Design review of a minibinder against a Chloroflexota hydrogenase maturation protease

This site on the Chloroflexota hydrogenase maturation protease posed a mixed chemical problem: exposed strand edges needed hydrogen-bond partners, while the hydrophobic side chains beside them lay among charges of both signs. A binder had to cover the greasy surface without stranding polar groups.

Target sequence: MPREASSREKESRPSILIVGMGNTLMSDEGVGVHIVEAMRDRNLPENVELLDGGTASADLLDSLGHRDKVIILDAVKGGNEPGTLYRFSRDDVALQSQKLLSLHQVSLLETLAMADLLGCLPRQIVIFGIEPRKVDWGLELSPEVAGVVPRVIELVLGECQ

Starting binder, 93 residues: MSDDDIITAKEFLEQFLKKNPDAEVFHLNNGIYVAISKDGDLLYGYSDDPPESDVDLTEEDFVKLFKLIKEVVENPSEEAFEALRRFLRSKRR

In silico complex, binder last:
């Protein structure tokens, strides 16, 4: 089947992209992908596209083009209690986004910097982060992280209006 | 909507600086900033309304910066933080 995120499809591309990042084999590190998969069962506005971004931040560059808004979902180790939520965007005064020390998030910021140089950076970028409890081998989210998934979905949907 | 417990980027930076009052902050061209604490802790981020940059990096310099940040994240050590700090200081105006 052809890929939907090709740059050749720019004239009809959905204006909002929601990307789940992380490794679903490492328990809570996969929370971003788990949220995107849970959202596939929802009635979404026609201008919203969901993407399983995994840990391949560099491949994300092709998907960012010609979007009004990109929402990124990922685990964020901020030193707070598991399940704590983070929202990074320019709407919060002088700070657009920042990340704690996570390797795929460093690669994500590198990718966003490259998109800026190429003139294809989305006008709005929002990152929702979820504090993990467990980042060892495992296919399931911890109870604390799983418990906030419905709330994150509602926050993300609020960003799409 | 009850969003009082959601941590914003501003609050995240403020919490870091409160815990690390002597942190060295570098404002790069293109809105990136890096904060490095005396005790070997790191925060980096992006601002769309940054203060005037005090570190101007070329494209090649940004590649090296991200390699140094990845090393700090993957294999934290005094040597890794010193290398990152030395690199940024060498590019400061």
């Amino acid at each position: 089947m052809p890929r939907e995120a090709s740059s050749r499809e720019k004239e009809s591309r959905p204006s909002i992209l929601i990307v789940g990042m992380g490794n679903t084999l490492m328990s809570d590190e996969g929370v971003g992908v788990h949220i995107v998969e849970a959202m596939r069962d929802r009635n979404l506005p026609e201008n919203v596209e969901l993407l399983d971004g995994g840990t391949a931040s560099a491949d994300l560059l092709d998907s960012l083009g010609h979007r009004d808004k990109v929402i990124i979902l990922d685990a964020v180790k901020g030193g707070n209690e598991p399940g704590t939520l983070y929202r990074f965007s320019r709407d919060d005064v002088a700070l657009q986004s920042q990340k704690l020390l996570s390797l795929h998030q460093v690669s994500l910021l590198e990718t966003l910097a490259m998109a800026d140089l190429l003139g294809c950076l989305p006008r709005q970028i929002v990152i929702f982060g979820i504090e993990p409890r467990k980042v060892d081998w495992g296919l399931e989210l911890s109870p604390e992280v799983a418990g906030v998934v419905p709330r994150v979905i509602e926050l993300v949907l609020g960003e799409c209006q | 909507m009850s969003d009082d417990d959601i941590i914003t980027a501003k609050e995240f930076l403020e919490q870091f600086l409160k815990k690390n009052p002597d942190a060295e902050v570098f404002h790069l061209n293109n809105g990136i900033y890096v904060a490095i604490s005396k005790d070997g802790d790191l925060l980096y981020g992006y601002s769309d309304d940054p203060p005037e940059s005090d570190v101007d990096l070329t494209e090649e310099d940004f590649v090296k910066l991200f390699k140094l940040i990845k090393e700090v994240v993957e294999n934290p050590s005094e040597e890794a933080f010193e290398a990152l700090r030395r690199f940024l200081r060498s590019k400061r105006r």

All structures and binding effects were computed, and none was measured. Every mutation was made in the binder, and each variant was built on and compared with the incumbent, the best design up to that point.

Variant 1. p.Lys70Arg and p.Val73Ile altered the second helix. Lys70 had touched target Leu103 and Val106 and formed a salt bridge with Glu110; Val73 had met target Ser102 and Leu103. Predicted engagement of the target persisted essentially unchanged, and the starting design stayed. Arg70 kept the bridge and hydrogen-bonded to target Ser107, but both positions left Leu103, so gains may have offset losses.

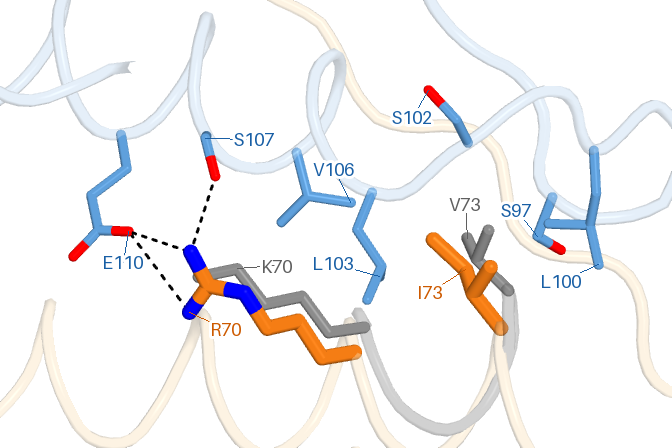
p.Lys70Arg and p.Val73Ile near target Leu103, Val106, Ser107 and Glu110, with old side chains gray, new ones orange and target residues blue. Here and below, any dashes link polar atoms that lie close in one sampled model; a bond that most other predictions lack is treated as absent in the text.

Variant 2. p.Ala9Tyr and p.Gln15His changed the first helix, where Ala9 had rested against target Phe88 and Gln98, and Gln15 had grazed target Asn80. The computed call was worse, and both were dropped. No reliable placement emerged, though tyrosine may have been too bulky for alanine's space.

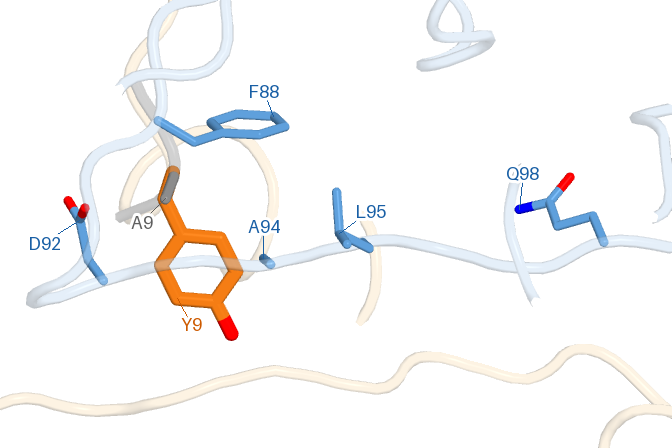
p.Ala9Tyr near target Phe88 and Gln98.

Variant 3. p.Asp5Leu replaced a salt-bridge partner of target Arg151, and p.Glu74Asp shortened a side chain lying on target Leu103. Predicted recognition of the target was poorer, and the incumbent stayed. The binding position was uncertain, but leucine could not pair with arginine, a plausible cost.

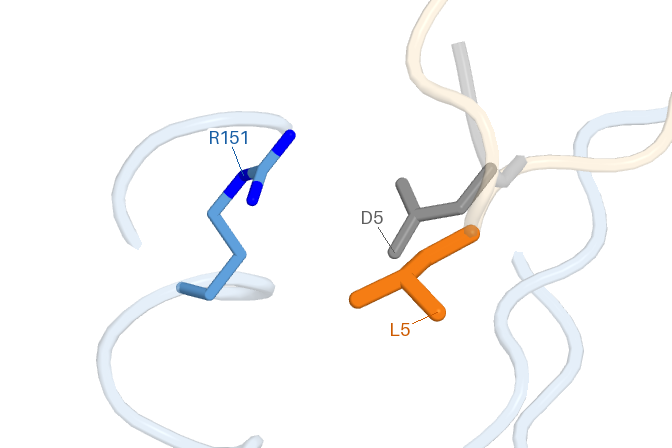
p.Asp5Leu near target Arg151.

Variant 4. p.Ala9Arg revisited the alanine against target Phe88, while p.Leu43Gln changed a third-strand residue that had brushed target Lys99 and Leu100. The binder was predicted to hold the target far less firmly, and neither was kept. No dependable pose was found; crowding at position 9 or lost hydrophobicity at 43 could have contributed.

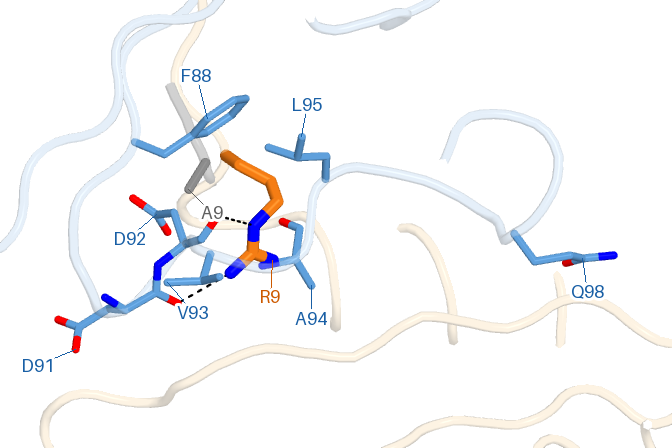
p.Ala9Arg near target Phe88, Asp92 and Gln98.

Variant 5. p.Leu13Ala and p.Leu43Lys replaced leucines that had only skimmed the target, at Gln98 and at Lys99 and Leu100 respectively. The pair was predicted to destabilize the complex greatly and was discarded. Again no pose was trustworthy. With variant 4, this suggested that position 43 needed a nonpolar side chain, perhaps for the binder's own fold.

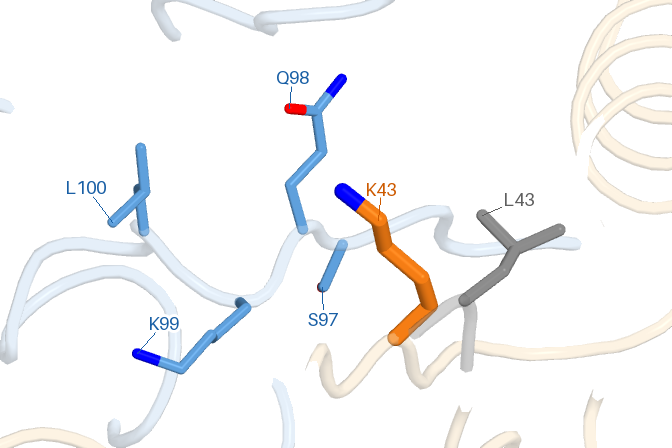
p.Leu43Lys near target Lys99 and Leu100.

Variant 6. p.Ser2Gly and p.Ser47Phe changed two loop serines. Ser2 had made a backbone hydrogen bond to target Arg151, and Ser47 had grazed target Leu95 and Gln96. Predicted binding was left essentially unchanged, so the incumbent stood. Neither replacement made lasting contact, suggesting that these serines contributed little at this stage.

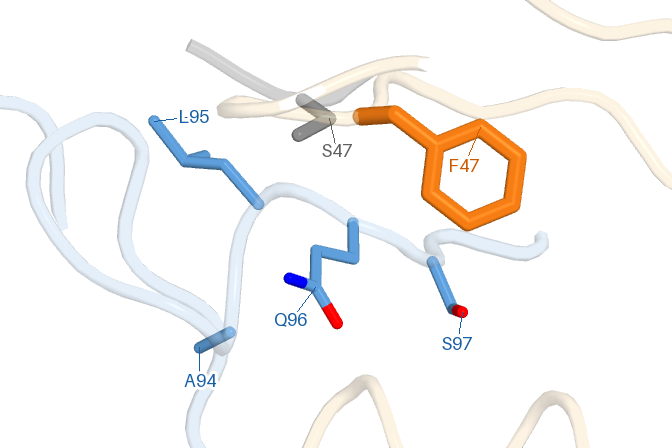
p.Ser47Phe near target Leu95 and Gln96.

Variant 7. p.Tyr44Phe was combined with p.Lys70Arg, at the lysine bridging to target Glu110. Tyr44, in the third strand, had paired backbones with target Lys99, hydrogen-bonded to the Val106 backbone and touched Val106 and Leu109. Predicted engagement intensified, making this the incumbent. Phe44 still touched Leu109 but paired with target Leu95, while Arg70 kept lysine's contacts. Losing the hydroxyl may have favored the new strand alignment, although neither mutation was tested alone.

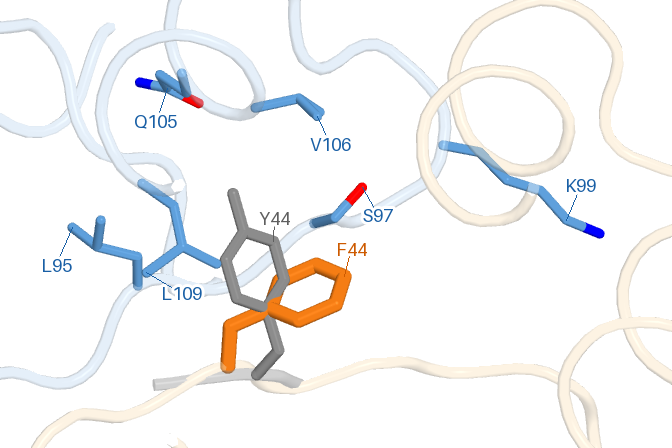
p.Tyr44Phe near target Leu95, Lys99, Val106 and Leu109.

Variant 8. p.Lys10Ile and p.Lys19Glu replaced first-helix lysines at the fringes of target Asp92 and Gly78, respectively. The modelled call was worse, and both lysines stayed. The replacements made only glancing contacts, while binder Arg70 and Val73 lost target Val106. The local contacts did not explain that distant change.

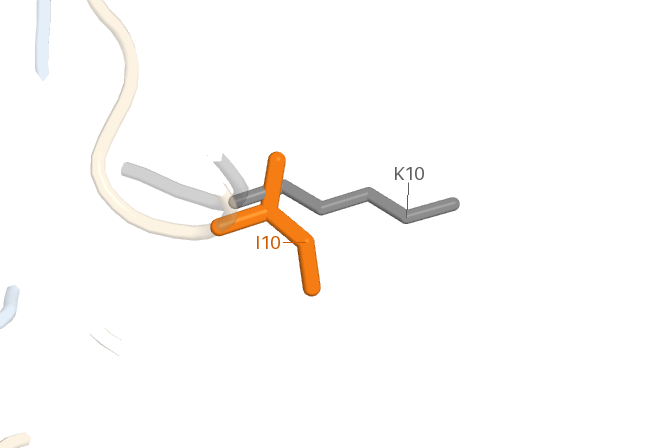
p.Lys10Ile, with no target residue close enough to draw.

Variant 9. p.Asp3Ser, p.Phe44Ala and p.Asp48Arg were combined. Asp3 had formed a salt bridge with target Arg151, Phe44 had met target Leu95 and Leu109, and Asp48 had touched target Asp91. Predicted recognition was intact but no better, so none was adopted. Ser3 lost its bridge, and Ala44 kept only the Leu95 backbone pairing. Arg48 bridged to Asp91 but approached the like-charged target Arg90, so the effects may have cancelled.

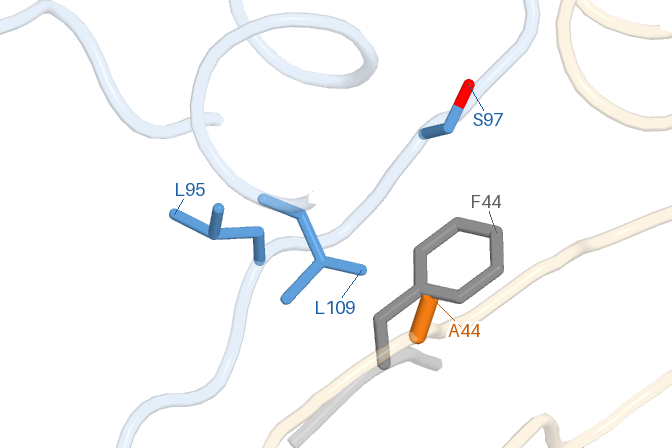
p.Phe44Ala near target Leu95 and Leu109.

Variant 10. p.Phe44Ala, removing the ring against target Leu109, came with p.Asp49Thr, at a loop residue without lasting target contact. The binder was predicted to hold the target more firmly, and both were carried forward. Ala44 kept its backbone pairing, and Thr49 grazed target Asp91. Binder Ile32 reached target Ala113, and binder Tyr33 hydrogen-bonded to target Asp92 and the Val93 backbone. A smaller residue 44 may have let the sheet settle, or removing Asp49 may have eased repulsion from the target's aspartates.

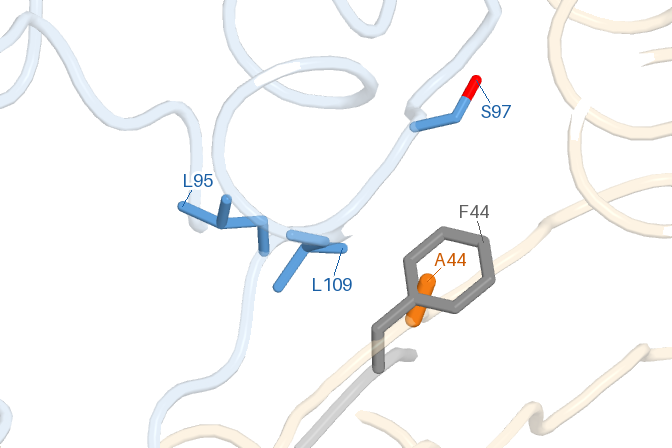
p.Phe44Ala near target Leu95, Ser97 and Leu109.

Variant 11. p.Asp41Asn neutralized a third-strand residue brushing target Ser97 and Gln98, and p.Phe66Trp enlarged a second-helix ring lying on target Val106, Leu109 and Glu110. The pair was predicted to stabilize the complex and became the incumbent. Trp66 met the same residues, and Asn41 still brushed Ser97. The larger ring perhaps covered that helix face more fully, but the contacts did not settle the cause.

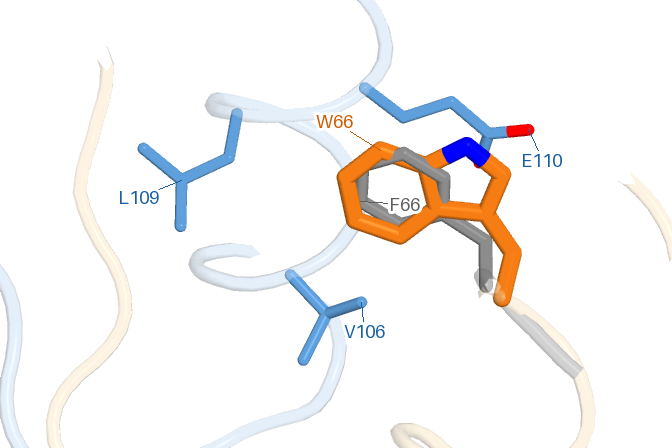
p.Phe66Trp near target Val106, Leu109 and Glu110.

Variant 12. p.Ile6Thr changed a loop residue nestled against target Leu85, Tyr86, Arg87 and Leu155. It came with p.Arg70Gln, where arginine had engaged target Leu103, Val106, Ser107 and Glu110. Predicted binding was weakened, and both were rejected. Thr6 lost Leu155, Gln70 retained only Leu103, and binder Asp3 lost its bridge to target Arg151. Reduced hydrophobic cover and lost charge pairing were both likely costs.

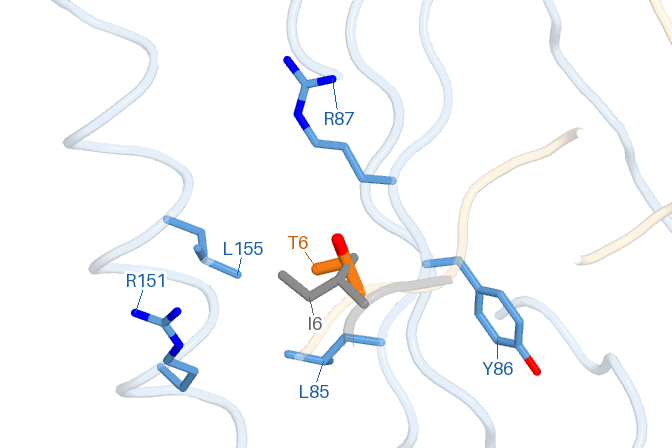
p.Ile6Thr near target Leu85, Tyr86, Arg87 and Leu155.

Variant 13. p.Ile7Met and p.Val73Thr replaced two branched hydrophobic residues. Ile7 had touched target Thr84 and Tyr86 and paired backbones with Leu85 and Arg87; Val73 had lain on target Leu101, Ser102 and Leu103. Predicted engagement waned, and the incumbent stayed. The contacts were unchanged and offered no explanation, though methionine's flexibility or a hydroxyl among leucines might have been unfavorable.

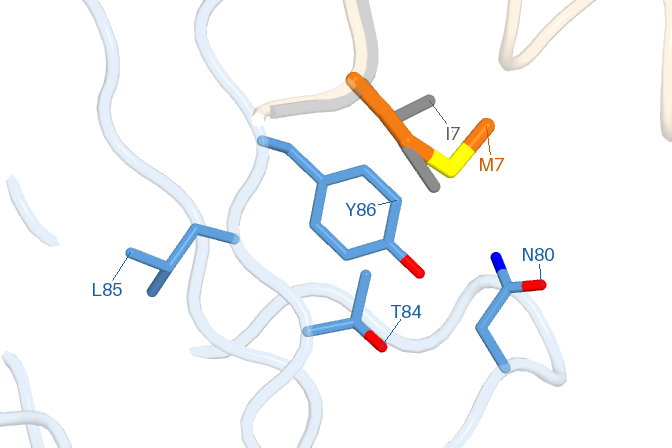
p.Ile7Met near target Thr84, Leu85 and Tyr86.

Variant 14. p.Thr49Phe changed the residue grazing target Asp91, and p.Trp66Tyr changed the ring on target Val106, Leu109 and Glu110. The computed call was far worse, and neither was kept. Phe49 found no steady partner, Tyr66 traded Val106 for target Ala113, and binder Tyr33 lost its hydrogen bonds to the target. The disturbance apparently spread beyond the mutated positions.

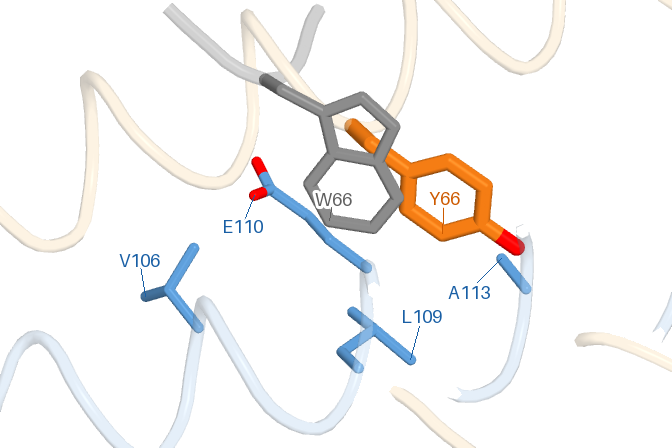
p.Trp66Tyr near target Val106, Leu109, Glu110 and Ala113.

Variant 15. p.Ala9Met enlarged the residue against target Phe88 and Asp92, while p.Ser47Gln replaced a serine by then hydrogen-bonded to the target Asp91 backbone. Predicted recognition was much poorer, and both were dropped. Gln47 lost that bond. Met9 reached target Ala94, but binder Phe12 lost target Lys77, Ala94 and Leu95. Methionine may have wedged the first helix away, consistent with the other enlargements at position 9.

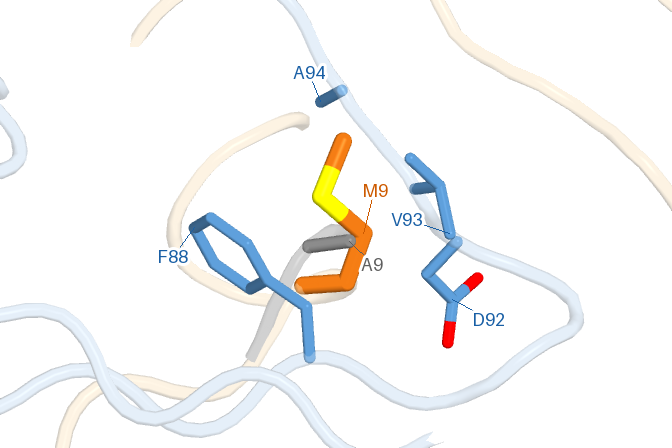
p.Ala9Met near target Phe88, Asp92 and Ala94.

Variant 16. p.Gly45Ser added a side chain where the third strand skimmed target Val93, Ala94 and Leu109, and p.Ile69Met changed a contact with target Val106. The binder was predicted to hold the target less firmly, so the incumbent remained. Ser45 touched Ala94 and hydrogen-bonded to the Val93 backbone, but binder Tyr33 lost its own bond there, and Met69 only grazed Val106. The new bond probably just replaced an old one while packing loosened.

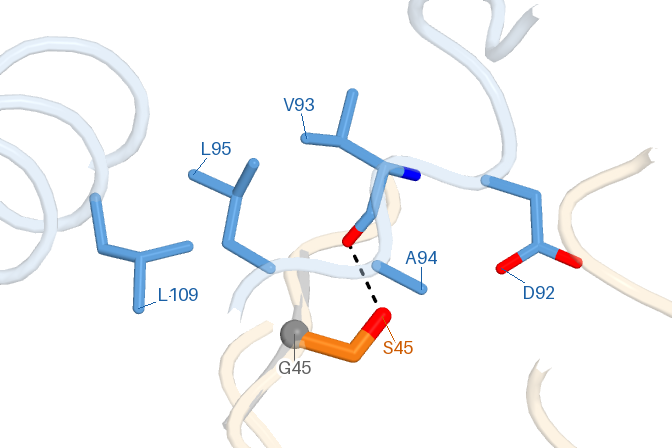
p.Gly45Ser near target Val93, Ala94 and Leu109.

Variant 17. p.Thr8Ser, p.Leu13Arg and p.Phe62Val were combined. Thr8 had brushed target Arg87 and Phe88, while Leu13 and Phe62, in the first and second helices, had lacked steady target contact. The set was predicted to stabilize the complex and was adopted. Arg13 formed a salt bridge with target Asp92, and binder Ser2 gained a backbone hydrogen bond to target Arg151; contacts at 8 and 62 were unchanged. The bridge was a plausible contributor, though never isolated.

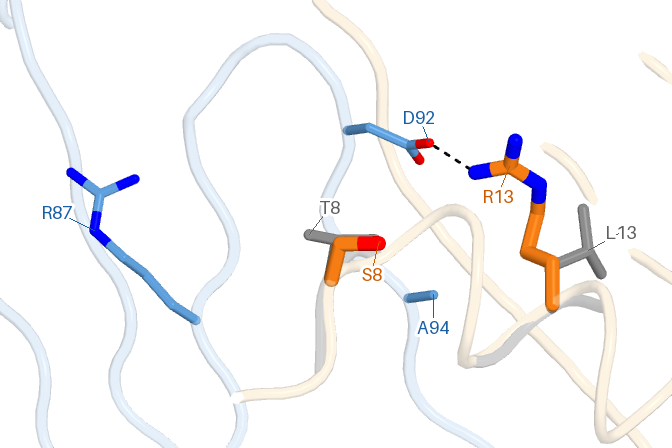
p.Thr8Ser and p.Leu13Arg near target Arg87, Asp92 and Ala94.

Variant 18. p.Lys10Met, p.Trp66Tyr and p.Arg70Glu were introduced together. Lys10 had grazed target Asp92; Trp66 and Arg70 had both engaged target Val106 and Glu110, along with neighboring residues. Predicted binding was weakened, and the incumbent stood. Met10 remained peripheral, Tyr66 kept only Glu110, and Glu70 lost Val106 and placed a negative charge beside Glu110. Repulsion and thinner hydrophobic cover were the likely causes.

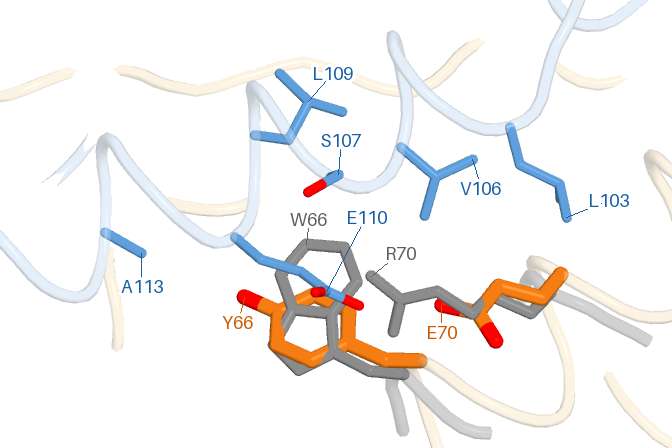
p.Arg70Glu and p.Trp66Tyr near target Leu103, Val106, Leu109 and Glu110.

The best design was variant 17, predicted to bind far better than the start, with a confidently modelled interface. It carried p.Thr8Ser, p.Leu13Arg, p.Asp41Asn, p.Tyr44Ala, p.Asp49Thr, p.Phe62Val, p.Phe66Trp and p.Lys70Arg.

Final binder: MSDDDIISAKEFREQFLKKNPDAEVFHLNNGIYVAISKDGNLLAGYSDTPPESDVDLTEEDVVKLWKLIREVVENPSEEAFEALRRFLRSKRR

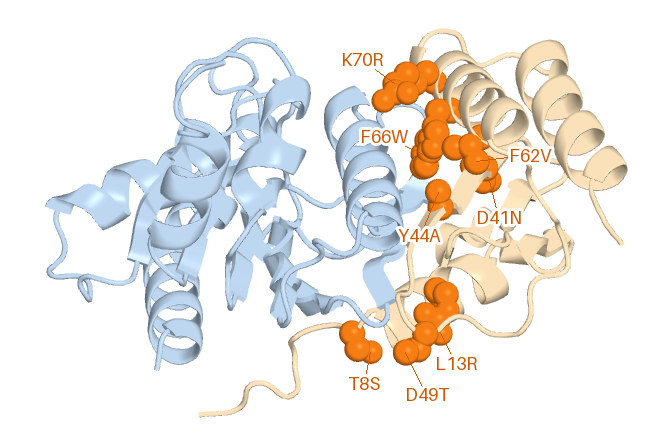
The whole final complex, with the target pale blue, the binder pale orange and side chains differing from the start as orange spheres.

The predictions favored a binder that paired with the target's strand edges: binder Ile7 with target Leu85 and Arg87, and binder Leu42, Ala44, Tyr46 and Asp48 with target Ser97, Leu95, Val93 and Arg90. Small side chains suited binder positions 9, 44 and 45. Hydrophobic cover came from binder Ile6 on target Leu155, Phe12 around target Tyr86 and Phe88, and Trp66, Ile69 and Val73 on target Val106 and its neighbors. The favored charges were acidic at binder 3 and 5, facing target Arg151, and basic at 13 and 70, facing target Asp92 and Glu110.

The predictions disfavored bulk at binder position 9, polar residues at 43, tyrosine in place of Trp66, and a neutral or acidic residue at 70. Because every variant combined mutations, these single-position preferences remained inferences.